Q: The target is the VHS domain of protein lsb5 from Schizosaccharomyces pombe: LTSRDTDDEDLSGIVQLSEAVNLTVTGPREASRTLRKKLKYSTPHEQVRALVILQALIENAGSHFLQNFSDEKLEDRMLQCATNSEYSKPVRKRAIHMIKLWHNDYSNVRGMESMSSLVSRLPQRQSSAS

The starting antibody Fv, numbered sequentially along each chain, is: VH: QVQLQESGPGLVKPSETLSLTCTVSGFEIEYDHWHWVRQAPGKGLEWLGVINDVGRTNYNTPFTSRLTISVDTSKNQFSLKLSSVTAADTAVYYCARRVFNGFGHWGQGTLVTVSS VL: EIVLTQSPDFQSVTPKEKVTITCRASQSVIYYLHWYQQKPDQSPKLLIKHASESVSGIPSRFSGSGSGTDFTLTINSLEAEDAATYYCQQALSYPSTFGQGTKLEIK

Here is the predicted structure of the unmutated complex.
Amino acid sequence: LTSRDTDDEDLSGIVQLSEAVNLTVTGPREASRTLRKKLKYSTPHEQVRALVILQALIENAGSHFLQNFSDEKLEDRMLQCATNSEYSKPVRKRAIHMIKLWHNDYSNVRGMESMSSLVSRLPQRQSSAS
Amino acid sequence: QVQLQESGPGLVKPSETLSLTCTVSGFEIEYDHWHWVRQAPGKGLEWLGVINDVGRTNYNTPFTSRLTISVDTSKNQFSLKLSSVTAADTAVYYCARRVFNGFGHWGQGTLVTVSS
Amino acid sequence: EIVLTQSPDFQSVTPKEKVTITCRASQSVIYYLHWYQQKPDQSPKLLIKHASESVSGIPSRFSGSGSGTDFTLTINSLEAEDAATYYCQQALSYPSTFGQGTKLEIK
Repeated sequence: LTSRDTDDEDLSGIVQLSEAVNLTVTGPREASRTLRKKLKYSTPHEQVRALVILQALIENAGSHFLQNFSDEKLEDRMLQCATNSEYSKPVRKRAIHMIKLWHNDYSNVRGMESMSSLVSRLPQRQSSAS
Repeated sequence: QVQLQESGPGLVKPSETLSLTCTVSGFEIEYDHWHWVRQAPGKGLEWLGVINDVGRTNYNTPFTSRLTISVDTSKNQFSLKLSSVTAADTAVYYCARRVFNGFGHWGQGTLVTVSS
Repeated sequence: EIVLTQSPDFQSVTPKEKVTITCRASQSVIYYLHWYQQKPDQSPKLLIKHASESVSGIPSRFSGSGSGTDFTLTINSLEAEDAATYYCQQALSYPSTFGQGTKLEIK
């Protein structure tokens, strides 16, 4: 995964990861656990990369991944990445973007029901200054 | 609800630079993959290039020396510049957003005619 | 570069009939192939993603099949509003490429 962090035109890395994840019943859960640990413990650069990889899997890995990758722990970690000020600004902004993306574009995707509803658990932003 | 809207001059003189802007509303532009596609009158779709979520670009082979795609995050816009145009560059130009590894959101398209 | 060749280029079709359009890739794209519909003076619209996956808001009469190099878009019980040009697109590698298009007309 780290050898592919500099070249987005090499989609073969995501294709290979998607195939590996889908080889086993537990592959999606194992990928989710690994990404969650990187989001908890790694450097900000690696945390951004973990978010990028998560979204690439969601887009490309198919229904087996989508129906099996999410759980409460990953949901809570995404919310922490979006809201906890100890995360760097690049990590927080990308996590917020992903949560909003899932609400807008993934609401009717089987397996994304909980992730597409995370937006309701973000702190509300009010546009009024009053 | 993401919306994309192309803007720019509809007429460009040969040898000059075609310049278009895609304004994105409903999402922050900085974290997605943004594409340009064109379609000559009566012809098929031609992918021009992409700028990705970290600012890296990829251009279709015939355009590598003439095409620049860039992002202005402060205006939530991305743009296309195609230099040294000829009549062959007359086309409808579309901006598009990648969703599910395909183009789920498209602008309405803007016709650019290259003529003296 | 991965070349996509659609067949047929043009087809005149009768409402309520089944229509098939094929797309052949010059090398395997696995399942990273998408189908688009484009009506005159409109932007393309995503119909089918990843060879066979449905897209929200698209009528169920549209379906896709295939993997590797050979792909098919099927329209069950064609309706008059389906008169349009259809494109396949591979999204496995850059440069991303489209098929040349298949135009469907009523009668």

A: All the structures and binding effects here are computed, not measured.

Q: The first step is heavy D32->V + heavy N58->S + heavy R98->Q. The aspartate grazes target H97, the asparagine grazes target E9, and the arginine forms a salt bridge with target E59. Do these mutations compromise recognition?

A: No, predicted recognition is about the same, and the start remains the reference. Heavy V32 still grazes target H97, and heavy S58 gains packing and a backbone hydrogen bond with target D7. Heavy Q98 loses the salt bridge, which new contacts, including one between heavy E28 and target K100, may offset.

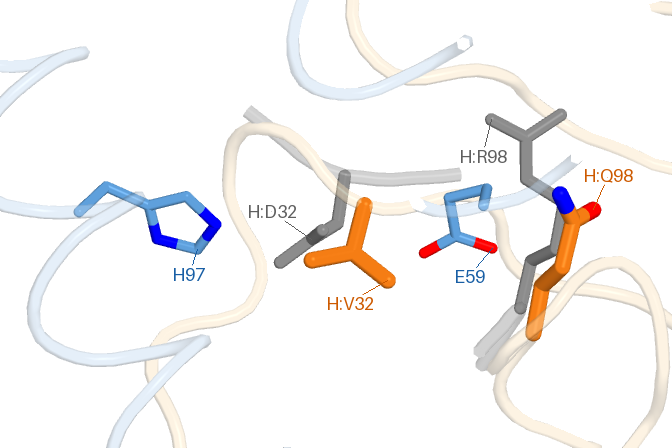
Heavy R98->Q and heavy D32->V beside target E59 and H97, with old side chains gray, new ones orange and target residues blue. The close-ups each come from a single predicted structure, whose polar contacts are dashed; a bond that most other predictions lack is treated as absent in the text.

Q: Heavy D53 forms a salt bridge with target R94, light E53 brushes target G62, and heavy N52 has no steady partner. Would the antibody bind better or worse after heavy N52->S + heavy D53->Y + light E53->Y?

A: Far worse, by prediction, and no reliable binding arrangement emerges. Losing the salt bridge is a plausible cause, but the mutations cannot be separated.

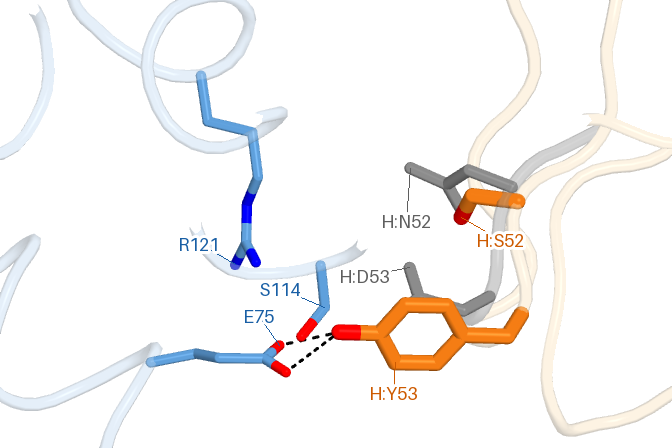
Heavy D53->Y and heavy N52->S, with the old binder overlaid on the new pose, and target E75, S114 and R121.

Q: Light I30, in CDR-L1, only skims target V15 and E19. Can you tell me whether light I30->K improves affinity?

A: No, predicted affinity drops sharply, and the antibody's placement becomes uncertain. Such faint contacts don't explain this; perhaps isoleucine helps shape the loop.

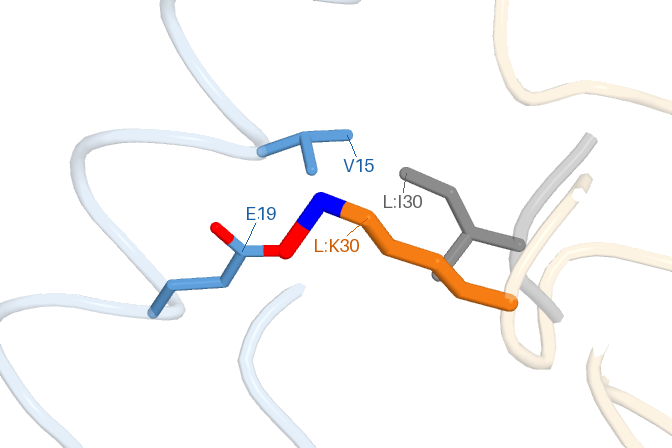
Light I30->K with target V15 and E19.

Q: Next is heavy R56->K + heavy N58->S + light I30->S. The arginine lightly touches target T6, D7 and E9, the asparagine target E9, and the isoleucine target V15 and E19. Is recognition compromised?

A: Yes, it is predicted to suffer, and the new contacts are too uncertain to read. Replacing light I30 is again a suspect, though not isolated here.

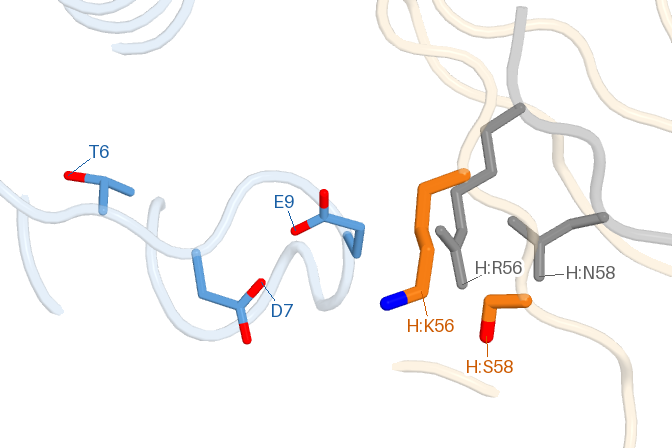
Heavy R56->K and heavy N58->S with target T6, D7 and E9.

Q: In CDR-H1, heavy Y31 rests against target R94 and H97, and heavy D32 hardly reaches that histidine. Heavy R98 pairs with target E59. Is binding better or worse after heavy Y31->F + heavy D32->E + heavy R98->Q?

A: Better, in the prediction, so this becomes the reference. Heavy F31 extends its packing to target K93, while heavy E32 lies against target H97 and hydrogen-bonds to it. Heavy E28 and E30 gain salt bridges to target K100 and K93 respectively. Since heavy Q98 only grazes target E59, the gain probably comes from CDR-H1, where glutamate reaches farther than aspartate.

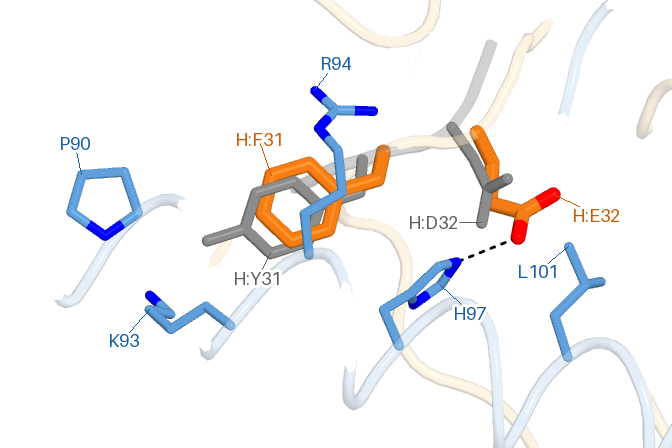
Heavy Y31->F and heavy D32->E with target K93, R94 and H97.

Q: Heavy E32 now bonds to target H97, heavy R56 has a salt bridge to target D7, and light E53 brushes target G62 and S63. Does heavy E32->L + heavy R56->G + light E53->Y compromise recognition?

A: Yes, modelled recognition is badly compromised, with no dependable pose. Leucine and glycine cannot make those side-chain bonds, which may be why. Light E53->Y also appears in an earlier large loss, but never alone.

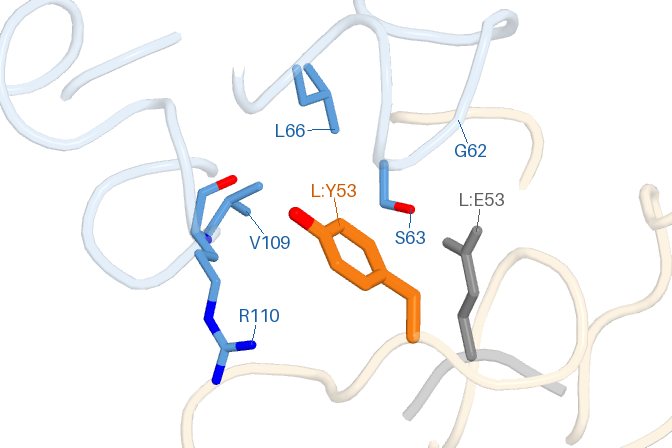
Light E53->Y with target G62, S63, L66, V109 and R110.

Q: Heavy V54, in CDR-H2, just reaches target R94, while heavy N58 and light S96 have no lasting target contact. Would binding be better or worse after heavy V54->F + heavy N58->T + light S96->W?

A: Better, as computed, and all three enter the reference. Heavy F54 settles against target V48, V52 and R94, while heavy T58 and light W96 find no steady partner. Heavy R56 loses its bridge to target D7. The ring covering a hydrophobic patch is a likely contributor, though the other mutations could act indirectly.

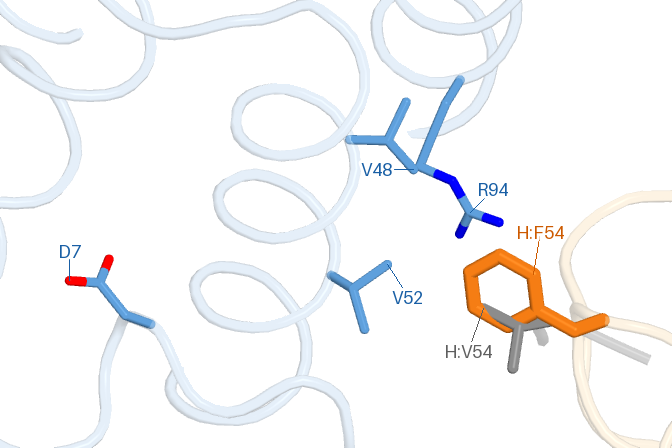
Heavy V54->F with target D7, V48, V52 and R94.

Q: Light Y32, in CDR-L1, sits against target V15 and N60 and hydrogen-bonds to the latter's backbone. Does light Y32->F improve affinity?

A: Yes, predicted affinity improves slightly, making this the reference. Light F32 keeps the packing without the bond, and heavy Q98 gains a hydrogen bond to target E59. The hydroxyl's bond may not quite repay the cost of shedding water.

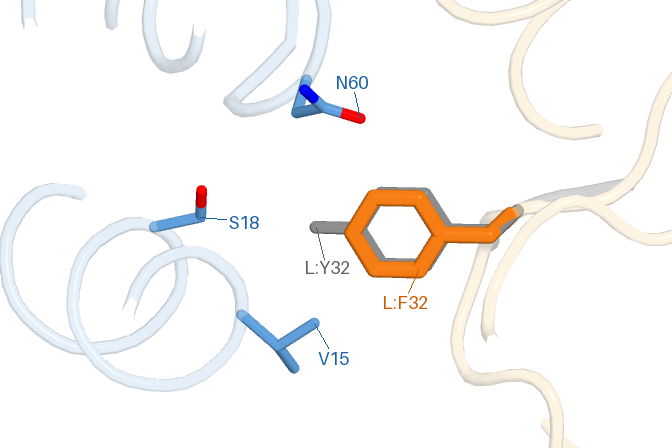
Light Y32->F with target V15, S18 and N60.

Q: Heavy F54 lies against target D7, V48, V52 and R94. Does heavy F54->K compromise recognition?

A: No, it is expected to be about the same, and the reference stays. Heavy K54 forms a salt bridge with target D10, though near the like-charged target R49. Charge pairing may substitute for ring packing, so an aromatic seems optional here.

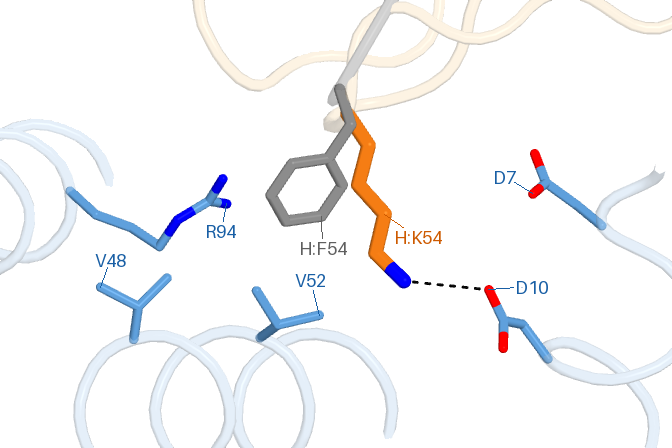
Heavy F54->K with target D7, D10, V48, V52 and R94.

Q: Light F32 contacts target V15 and N60, whereas heavy G55 and light V55 have no regular partner. Is binding better or worse after heavy G55->R + light F32->Y + light V55->M?

A: Neither, the prediction is similar, so none is kept. Light Y32 regains its bond to the target N60 backbone, heavy Q98 loses its bond to target E59, and the other new residues make no steady contact. This fits a small difference between the two rings.

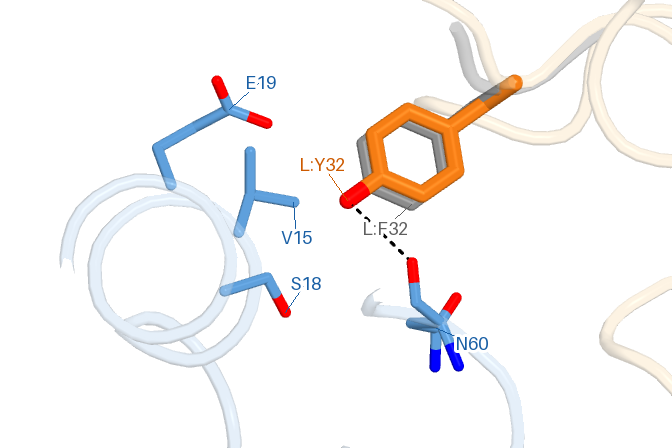
Light F32->Y with target V15, S18, E19 and N60.

Q: Light Y31 hydrogen-bonds to the backbone of target N60 and A61, light I30 skims target V15 and E19, and heavy H33 has no stable contact. Can you say whether heavy H33->Y + light I30->S + light Y31->I improves affinity?

A: No, computed affinity drops. Light I31 merely brushes target N60, light S30 keeps its faint contacts, and heavy Y33 grazes target D7. The lost backbone bonds may matter, as may losing light I30 or bringing heavy D53 near the like-charged target D7.

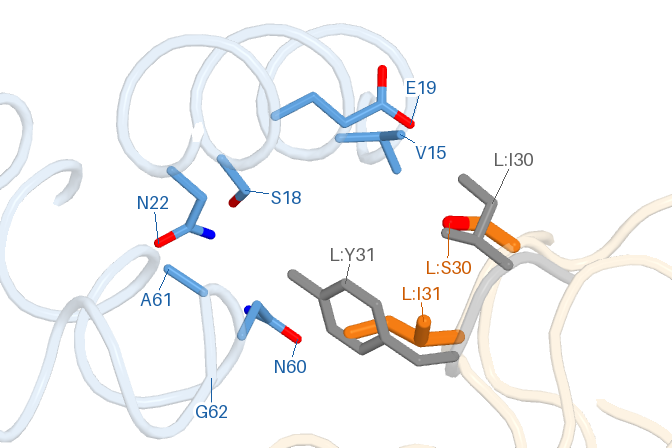
Light Y31->I and light I30->S with target V15, E19, N60 and A61.

Q: Heavy F31 presses on target K93, R94 and H97, and light F32 on target V15 and N60, while heavy N52 lacks a steady partner. Would the antibody bind better or worse after heavy F31->Y + heavy N52->D + light F32->Y?

A: Worse, according to the prediction. Heavy Y31 and heavy E30 both lose their hold on target K93, although light Y32 recovers its backbone bond. Heavy D52 and D53 lie near target D8, so repulsion between acids may add to the loss.

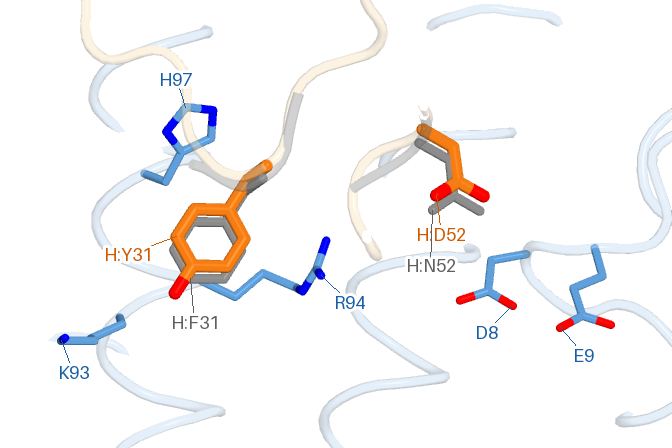
Heavy F31->Y and heavy N52->D with target D8, E9, K93, R94 and H97.

Q: Heavy E30 has a salt bridge to target K93 and a backbone hydrogen bond with target H97. Does heavy E30->T compromise recognition?

A: No, predicted recognition is essentially unaffected, and the reference stands. Threonine keeps the backbone bond but not the bridge. Either the bridge is worth little, or new CDR-H2 contacts with target D8 and E9 compensate.

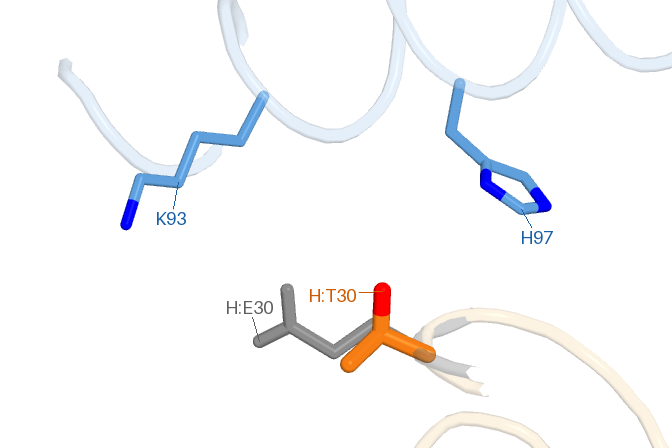
Heavy E30->T with target K93 and H97.

Q: Heavy F31 covers target K93, R94 and H97, heavy H33 has no consistent contact, and heavy R56 grazes target D8. Is binding better or worse after heavy F31->Y + heavy H33->R + heavy R56->K?

A: Far worse, as modelled, despite new salt bridges from heavy R33 to target E59 and heavy K56 to target D8. Heavy Y31 no longer packs against target K93, and heavy E30 and Q98 lose their bonds. Arginine may disturb CDR-H1, but the contacts don't fully explain so large a drop.

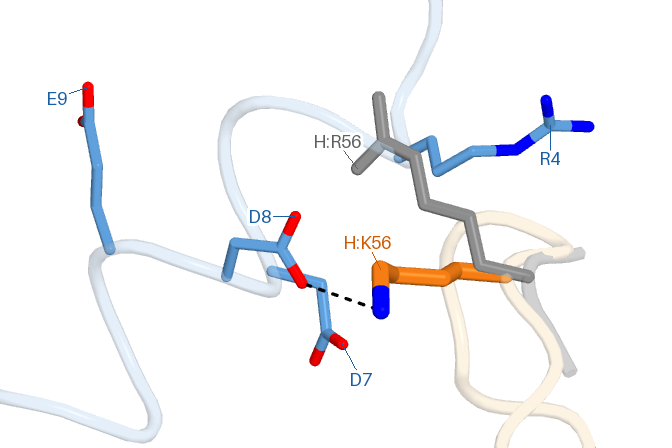
Heavy R56->K with target R4, D7, D8 and E9.

Q: Which design is best overall?

A: The reference from step eight, predicted to bind far better than the start. It carries heavy Y31->F + D32->E + V54->F + N58->T + R98->Q and light Y32->F + S96->W: VH: QVQLQESGPGLVKPSETLSLTCTVSGFEIEFEHWHWVRQAPGKGLEWLGVINDFGRTTYNTPFTSRLTISVDTSKNQFSLKLSSVTAADTAVYYCARQVFNGFGHWGQGTLVTVSS VL: EIVLTQSPDFQSVTPKEKVTITCRASQSVIYFLHWYQQKPDQSPKLLIKHASESVSGIPSRFSGSGSGTDFTLTINSLEAEDAATYYCQQALSYPWTFGQGTKLEIK

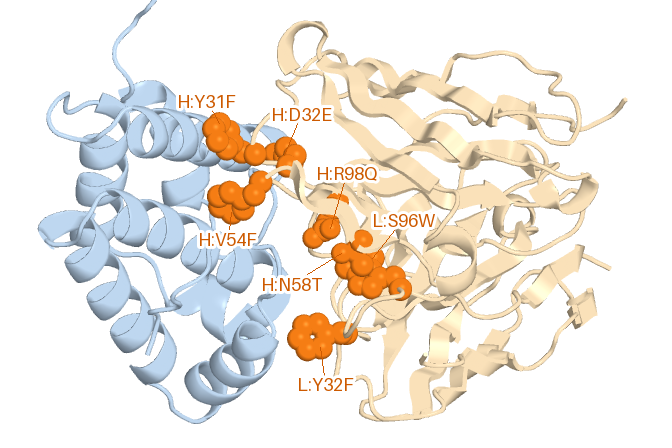
The whole final complex, with the target pale blue, the binder pale orange and side chains that differ from the start as orange spheres.

Q: What does this target want from a binder?

A: Along the target helix bearing K93, R94 and H97, the predictions favor phenylalanine at heavy 31 and glutamate at heavy 32, although these arrive together. The unchanged heavy F27 packs there too, and the acidic heavy D53 pairs with target R94. Heavy 54 accepts either a ring against target V48 and V52 or a lysine reaching target D10.

In CDR-H3, glutamine suffices at heavy 98. Heavy R97 pairs with target D105, heavy F100 covers target Y106 and V109, and heavy N101 bonds to target N60, though none is varied. Around target V15 and N60, the predictions favor a hydrogen-bonding tyrosine at light 31 and a ring at light 32, narrowly phenylalanine.

They disfavor lysine, and perhaps serine, in place of light I30. Combined mutations also suggest caution over tyrosine at heavy 53 or light 53, larger residues at heavy 33, and an acid at heavy 52. Extra salt bridges alone do not ensure better predicted binding.